# A minibinder for a bacterial 4Fe-4S binding domain-containing protein

The target was a bacterial 4Fe-4S binding domain-containing protein.

Target sequence: MITLYINDQAIEAEAEITVLQVARARNIHIPTLCHHPALKPSGSCKVCAVAVEQSSGKKAVMLSCLLKVKPGLRLWTKGDEVHQARTRALMKLFDMAPMSERIHTLAEKEGITLPPAPDGCIRCRLCIRVCKEIIGKEALRMEKCDGRQMVIPDPERCIGCGTCANICPTQAITINEDGGVRAVSIRGTVFGRHALLRCQGCGKYYATEKQIRLMEERTAPHPQVKEHHNYCAHCAKLFSDRLQVLEKQPPRQQTNK

Starting binder: MKNIIRQLVMSEKYDLYEVDMDIDFEVVRAVNMSTKEVYTDPKAIKKALGDDYLIIQFIPVIN

Predicted starting complex, target first:
Amino acid sequence: MITLYINDQAIEAEAEITVLQVARARNIHIPTLCHHPALKPSGSCKVCAVAVEQSSGKKAVMLSCLLKVKPGLRLWTKGDEVHQARTRALMKLFDMAPMSERIHTLAEKEGITLPPAPDGCIRCRLCIRVCKEIIGKEALRMEKCDGRQMVIPDPERCIGCGTCANICPTQAITINEDGGVRAVSIRGTVFGRHALLRCQGCGKYYATEKQIRLMEERTAPHPQVKEHHNYCAHCAKLFSDRLQVLEKQPPRQQTNK
Amino acid sequence: MKNIIRQLVMSEKYDLYEVDMDIDFEVVRAVNMSTKEVYTDPKAIKKALGDDYLIIQFIPVIN
Repeated sequence: MITLYINDQAIEAEAEITVLQVARARNIHIPTLCHHPALKPSGSCKVCAVAVEQSSGKKAVMLSCLLKVKPGLRLWTKGDEVHQARTRALMKLFDMAPMSERIHTLAEKEGITLPPAPDGCIRCRLCIRVCKEIIGKEALRMEKCDGRQMVIPDPERCIGCGTCANICPTQAITINEDGGVRAVSIRGTVFGRHALLRCQGCGKYYATEKQIRLMEERTAPHPQVKEHHNYCAHCAKLFSDRLQVLEKQPPRQQTNK
Repeated sequence: MKNIIRQLVMSEKYDLYEVDMDIDFEVVRAVNMSTKEVYTDPKAIKKALGDDYLIIQFIPVIN
């Protein structure tokens, strides 16, 4: 049996085990990411850092998963040296896997602030401007969330037209169509999911019901736009040609010259 | 394909066009759906569409 000190508490332990093993047997918190009890410790993640008193009286950071107990070992699982070491470790891990939920959860639990994960948006506001100024629905807003400006959708205002995705210069907003449904997404999360109508001319999927209702409302004062909204762009042209022939009497033939 | 707002519009003369706007919301391309003629000059576009053309559809650009 060996006596060591963890956080100023005397602890009795067997000689051939690690500080991490001792801490866990005594319910002393040391965070880990790469540790598995069935595997030899590697020290890869460095999250298990502890501060160890050296013979000089100075503290050194060591990895508790690799540090074997020895008589008189004095160490701390908390404090500025430990916090700084774990912060450096988590920042390196964040650089390698910035989208990892587990890295962000671990940082939060340890009181360590990481930068926000990249989201692909350059905050240009083009999607907001087009939806407000051209579409007229205001389905997108800029709001400050978690210390940065973010484009926030209002799904109820979205008509599924996809114009915000067309204009997005970095594809932070995307469209996917599958099984007759158009999904509009921002930052990988769907905010507009709309069933597609079929063109009455060719049967292909072409628009959402909300798109068609909006355009019908806007063109209602214009009798020259009758059922054009029931067709994709190609078939709308064909319908328009046929309608003009049927509705207009041929003009009197005017042979000039 | 660049950052484009694509529309189906009806001109003042009742012709159908496919129209592209740029990020400044200026029409930079109009295609007559009947003749397939492509206009890219601002004066030609304005003459083709007129001042008060009618937007019929917003067209997504999808793979």

All structures and binding effects here were computed rather than measured, and may be mistaken.

## Strand 1 and the patch around target I134

The first candidate, I5L+Y14F, ranked worse than the starting binder. Binder I5 had rested against target V130, I134, T163 and I167, and leucine let go of I134, suggesting that isoleucine's branching suited this largely nonpolar patch. Binder F14 stayed beside target Q224 but lost a backbone hydrogen bond to Q244. Either mutation could have been responsible.

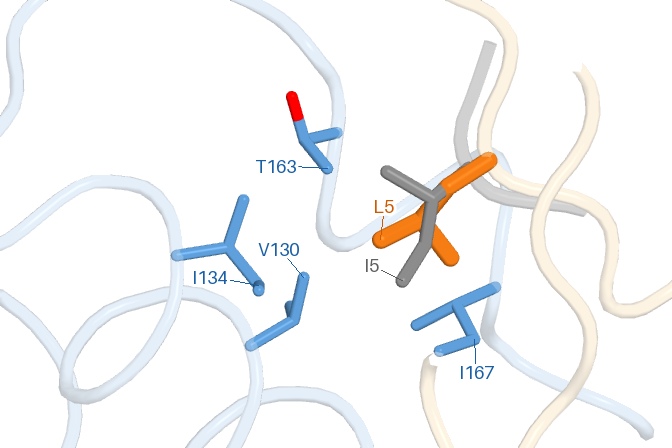
I5L with target V130, I134, T163 and I167; close-ups show the old side chain in gray, the new in orange and target residues in blue. Here and below, any dashes link polar atoms that lie close in one sampled model; the text follows the consensus of the predictions, so the two can differ.

With I5M+L54Q, predicted binding was far weaker, and the binder could not be placed reliably. Methionine put a flexible chain into that same patch, while glutamine replaced a strand 5 leucine that had met target T219, H222 and V225. This pair alone could not show which mattered.

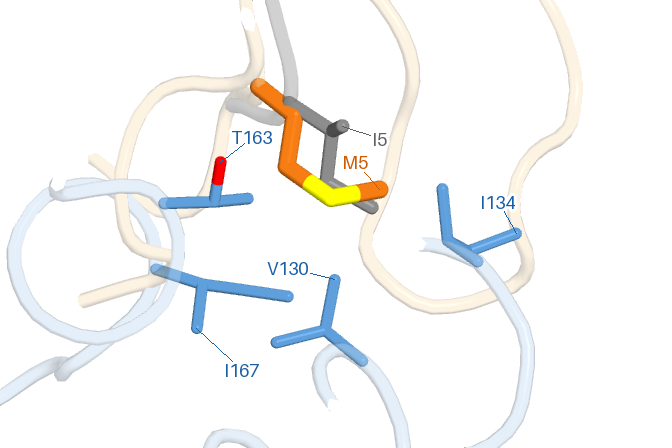
I5M laid onto the earlier design's pose, with target V130, I134, T163 and I167.

## The loops beside target N166 and K237

P42A+V61I came out ahead in the prediction and became the running best. Binder position 42, in a helix, had no persistent target contact before or after. In the C-terminal loop, I61 kept valine's backbone hydrogen bond and side-chain contact with target N166. A larger side chain may have fitted more snugly, or alanine may have favored the helix, but the contacts did not explain the gain.

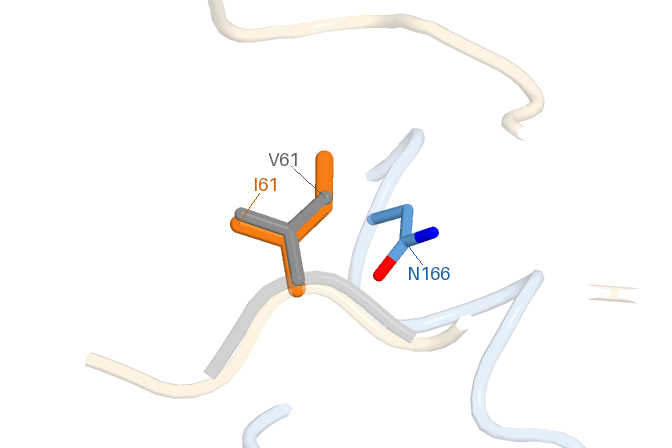
V61I beside target N166.

Q7L+M33L was superior by the score, and both mutations joined the running best. Binder Q7 had only grazed target I134, and L7 made no lasting contact. In a loop, L33 lay against target A233 and K237 as methionine had, perhaps offering a less flexible partner for their aliphatic parts.

The surrounding interface also shifted. Binder M10 and L54 reached target Q224, and F58 reached I159. Meanwhile L54 left target V225, F58 left I134, and binder Q57 lost its hydrogen bond to the Y231 backbone. Neither mutation could be credited alone.

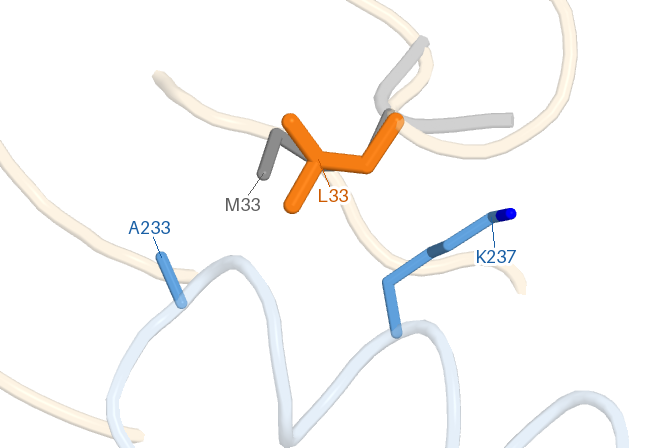
M33L with target A233 and K237.

## The faces of strands 1 and 5

L8F+I56V was predicted to destabilize the complex relative to the running best. On strand 1, binder F8 extended from target A233 to A236. On strand 5, V56 kept target V225 and H228 but met H229 through a backbone hydrogen bond instead of side-chain packing. Binder L16 also lost target K237, so the ring's extra reach may have disturbed its neighbors.

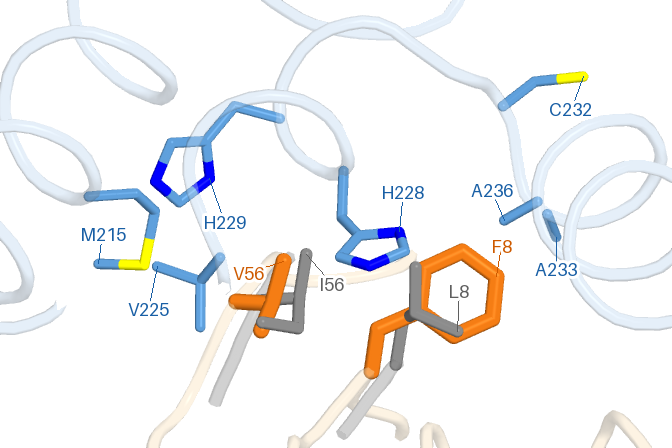
I56V and L8F with target V225, H228, H229, A233 and A236.

K13L+F58H ranked far worse. Binder L13 merely brushed target R252 from a previously unengaged loop position. Binder F58 had sat among target I135, I159, C161 and M215; histidine kept the backbone hydrogen bond to Q211 but lost I159. A smaller, polar ring in this hydrophobic pocket seemed the likelier cause.

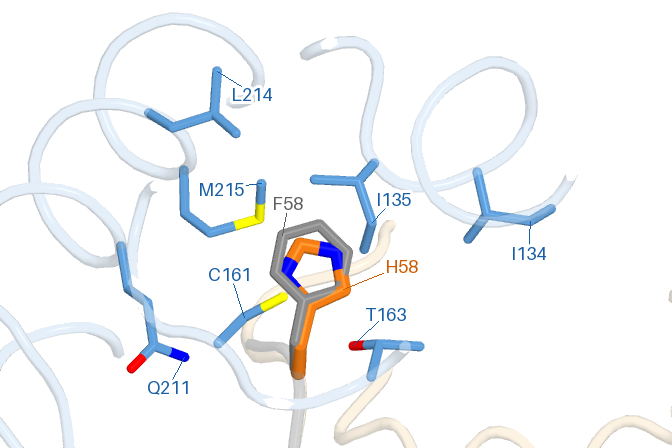
F58H among target I135, C161, Q211 and M215.

The candidate carrying N3F+M10Y fell far behind in the prediction. Binder F3 touched target P169 just as asparagine had, and Y10 kept V225 and H228 but lost Q224. Binder I5, L16 and I23 also lost target I134, K237 and I167, respectively. The bulky rings may have unsettled the wider fit.

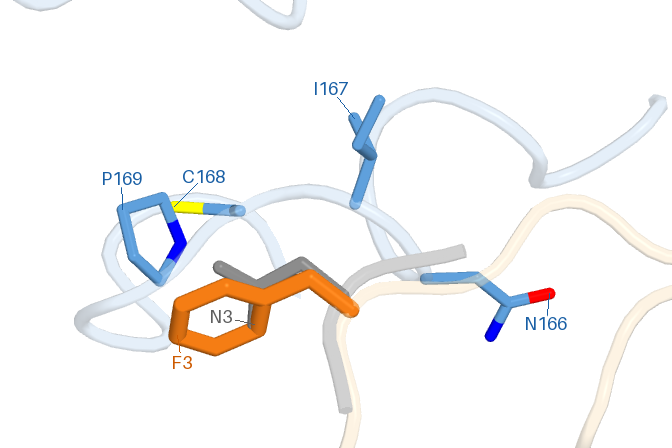
N3F beside target N166, I167, C168 and P169.

## The C-terminal segment

Predicted binding was far weaker for E12L+I61K. Binder L12, in a loop that had stayed clear of the target, only skimmed target H222. K61 retained the backbone hydrogen bond to target N166 but lost the side-chain contact that both valine and isoleucine had made, suggesting a preference for a compact, nonpolar group. Elsewhere, binder I5 lost target I134, and binder K36 came near the like-charged target K237.

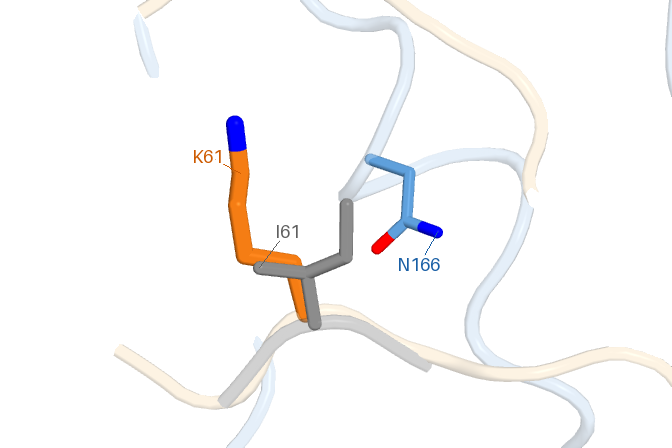
I61K beside target N166.

E12Y+Q57V was far inferior by the score, leaving no trustworthy model of the complex. Binder Q57 had hydrogen-bonded to target Q211, which a valine side chain cannot do. However, this candidate and the previous one both removed binder E12, so that glutamate might have mattered despite making no regular target contact.

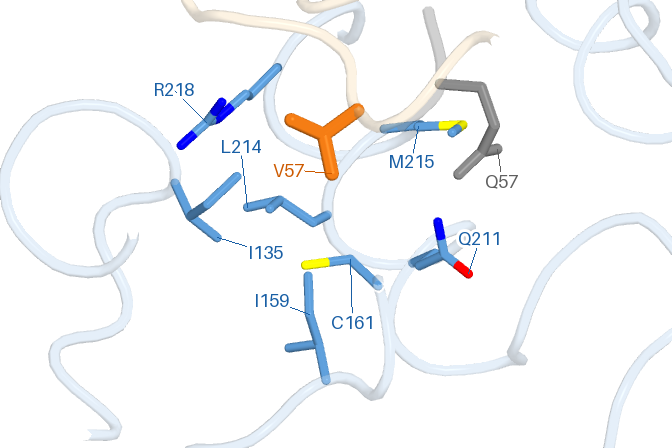
Q57V near target Q211, L214, M215 and R218.

I4W+P60F was predicted to destabilize the complex severely, and again the binder's placement was uncertain. Binder I4 had lightly touched target N166 and I167, while P60 had nestled against I175 and R182. Large rings may have crowded either site, and losing proline may have loosened the loop that bonded to target N166.

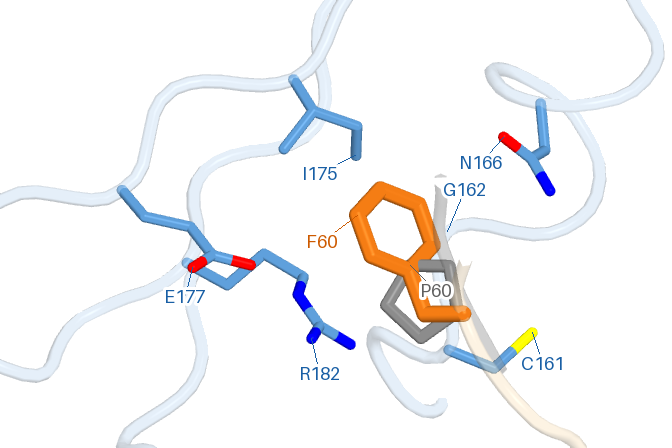
P60F with target N166, I175, E177 and R182.

## Strand 2 and the flanking contacts

Y14G+L54Q ranked about level with the running best, which was retained. Binder G14 replaced ring packing against target Q224 with a backbone hydrogen bond. Binder Q54 hydrogen-bonded to target H222 and lay against V225 instead of Q224. These polar interactions may have compensated for lost nonpolar surface. The result also cast suspicion on I5M in the earlier I5M+L54Q pair, although the background had since changed.

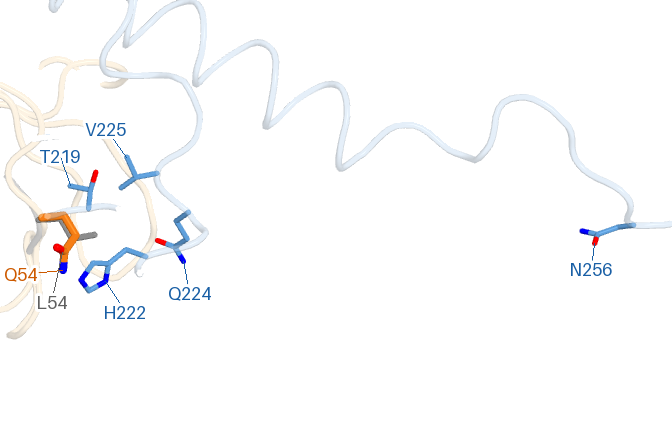
L54Q with target T219, H222, Q224 and V225.

F25S+S34Y came out behind in the prediction. From its loop, binder F25 had covered target R129, V130, E133 and I134, whereas serine scarcely reached I134. Binder Y34 settled against target K237, but I5 lost target I167 and F58 lost I159. Uncovering the helical surface beneath F25 plausibly cost more than the tyrosine returned.

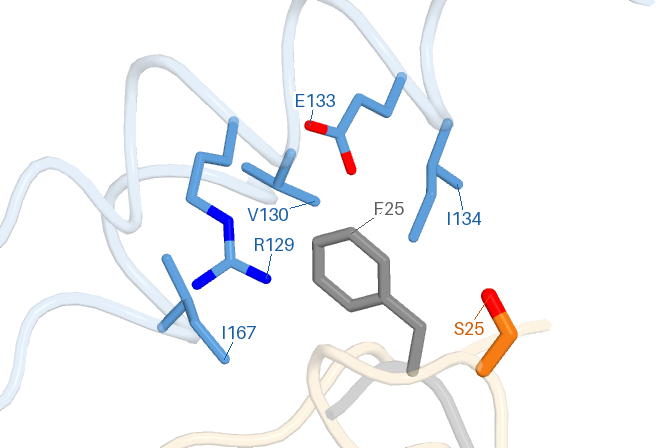
F25S with target R129, V130, E133 and I134.

For K13R+I62A, predicted binding was weaker. Neither lysine nor arginine at binder position 13 engaged the target consistently. Binder I62, however, had leaned on target I175 and E177, and alanine reached neither. Shortening this C-terminal side chain was the more evident explanation.

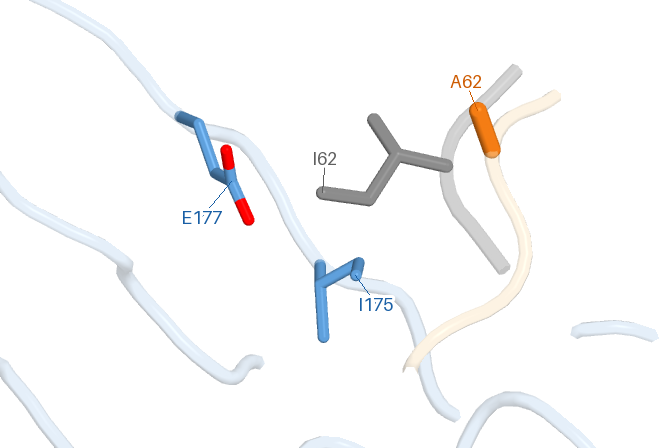
I62A with target I175 and E177.

Y14R+I56V left the score essentially unchanged and was not kept. Binder R14 lay against target Q224 as tyrosine had. Binder V56 held only target H228, giving up V225 and H229, while L54 picked up V225. Valine thus seemed tolerable, pointing toward L8F as the liability in L8F+I56V, unless arginine was masking a loss here.

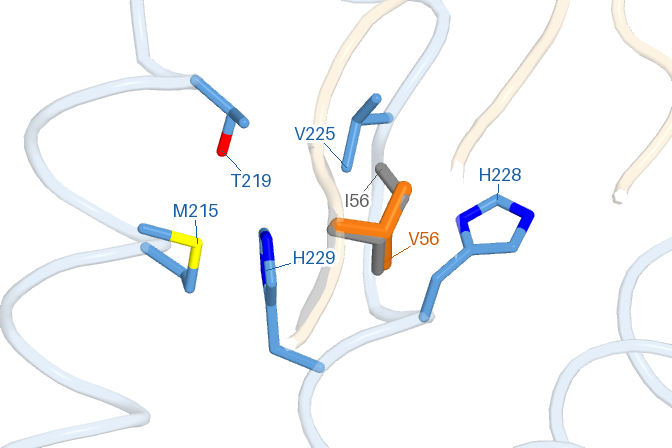
I56V with target V225, H228 and H229.

## Strand 5 and the neighboring strands

L8F+F58I was far inferior by the score. Binder F8 again reached target A236, which binder L16 now lost. Binder I58 kept target I135, C161, M215 and the backbone bond to Q211, but, like histidine, missed I159. Hydrophobicity alone apparently did not replace the phenyl ring, though L8F may have shared the blame.

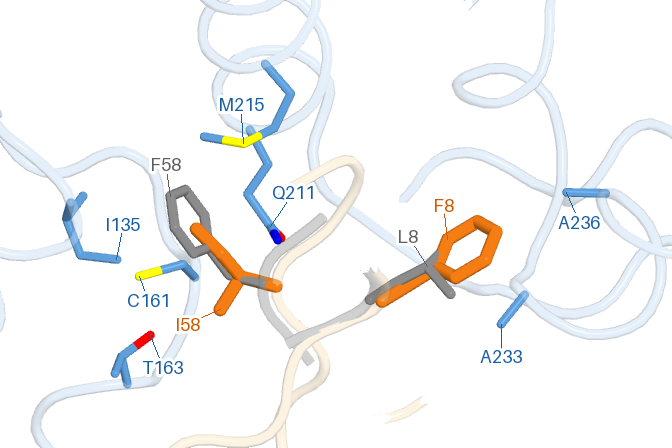
F58I and L8F with target I135, C161, Q211, M215, A233 and A236.

L16N+F58V also ranked far worse. On strand 2, binder L16 had fitted among target H228, A236, K237 and S240. Asparagine formed hydrogen bonds with H228, A236 and S240, but packed against S240 alone. Binder V58 lost target I159 and M215 while picking up T163. The new hydrogen bonds seemingly could not repay the nonpolar contact surrendered at both sites.

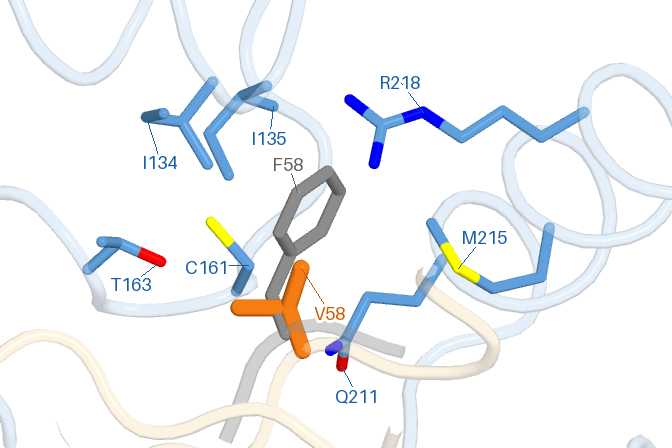
F58V among target I135, C161, T163, Q211 and M215.

R6D+L54I trailed far behind in the prediction. Binder position 6, on strand 1, stayed at the fringe of target N166 despite its reversed charge. Binder I54 kept target H222 and exchanged Q224 for V225, while I5 lost target I134. These modest changes did not explain so large a drop, though aspartate's poor fit to strand geometry could have contributed.

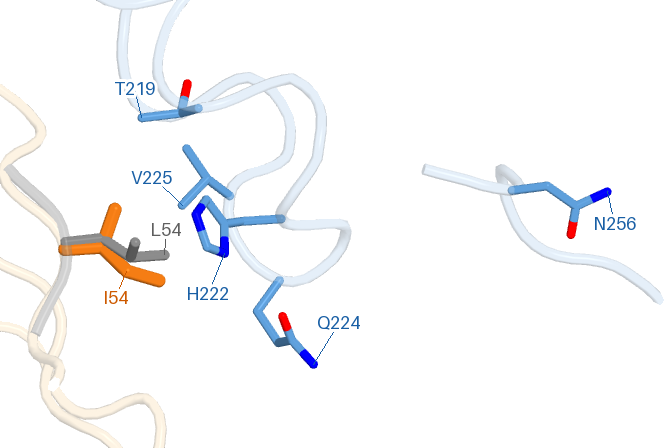
L54I with target T219, H222, Q224 and V225.

L8M+L54S was predicted to destabilize the complex. As in L8F+I56V, the longer side chain at binder position 8 reached target A236 while binder L16 lost K237. Binder S54 had no sustained contact where leucine had met target H222 and Q224. Glutamine had been tolerated there, so serine's short reach seemed more suspect than its polarity.

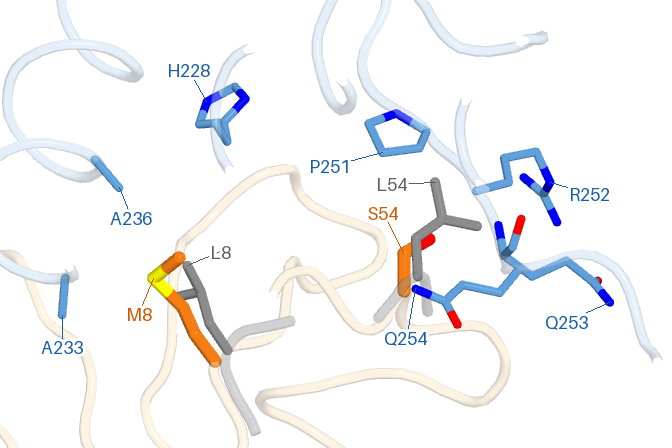
L54S and L8M with target H228, A233, A236 and R252.

## What this target wanted from a binder

The overall best carried Q7L+M33L+P42A+V61I. It ranked far better than the starting binder, and its interface was predicted with confidence.

Final binder: MKNIIRLLVMSEKYDLYEVDMDIDFEVVRAVNLSTKEVYTDAKAIKKALGDDYLIIQFIPIIN

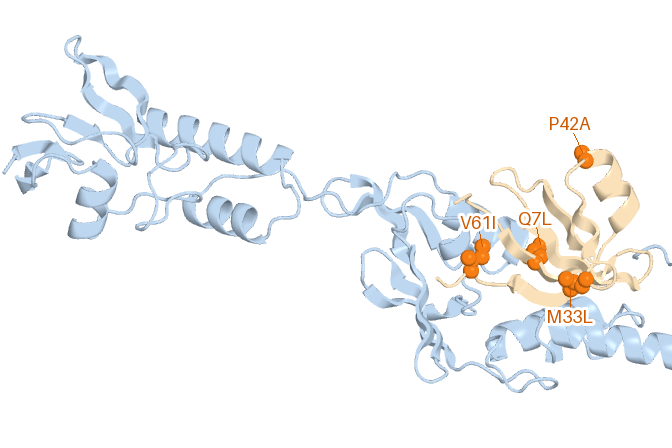
The whole final complex, with the target in pale blue, the binder in pale orange and side chains that differ from the start as orange spheres.

Because mutations always came in pairs, the preferences of individual positions remained inferences. The predictions most consistently favored phenylalanine at binder position 58, in the pocket of target I135, I159, C161 and M215. They also favored binder I5 and F25 over the patch around target V130 and I134, and leucines at binder positions 8, 16 and 33 along the helix bearing target A233 to S240.

Toward the C-terminus, the predictions favored binder Q57 as a hydrogen-bonding partner for target Q211, P60 against R182, and branched nonpolar side chains at 61 and 62, beside target N166 and I175. Binder positions 14 and 56 appeared more forgiving, and position 54 accepted leucine or glutamine against target H222.

The modelled results argued against shrinking the hydrophobic anchors or making them polar, enlarging binder L8, replacing binder E12 with a nonpolar or aromatic residue, and adding large rings at binder positions 3, 4, 10 or 60. The gains came from candidates with modest aliphatic mutations that left those anchors intact.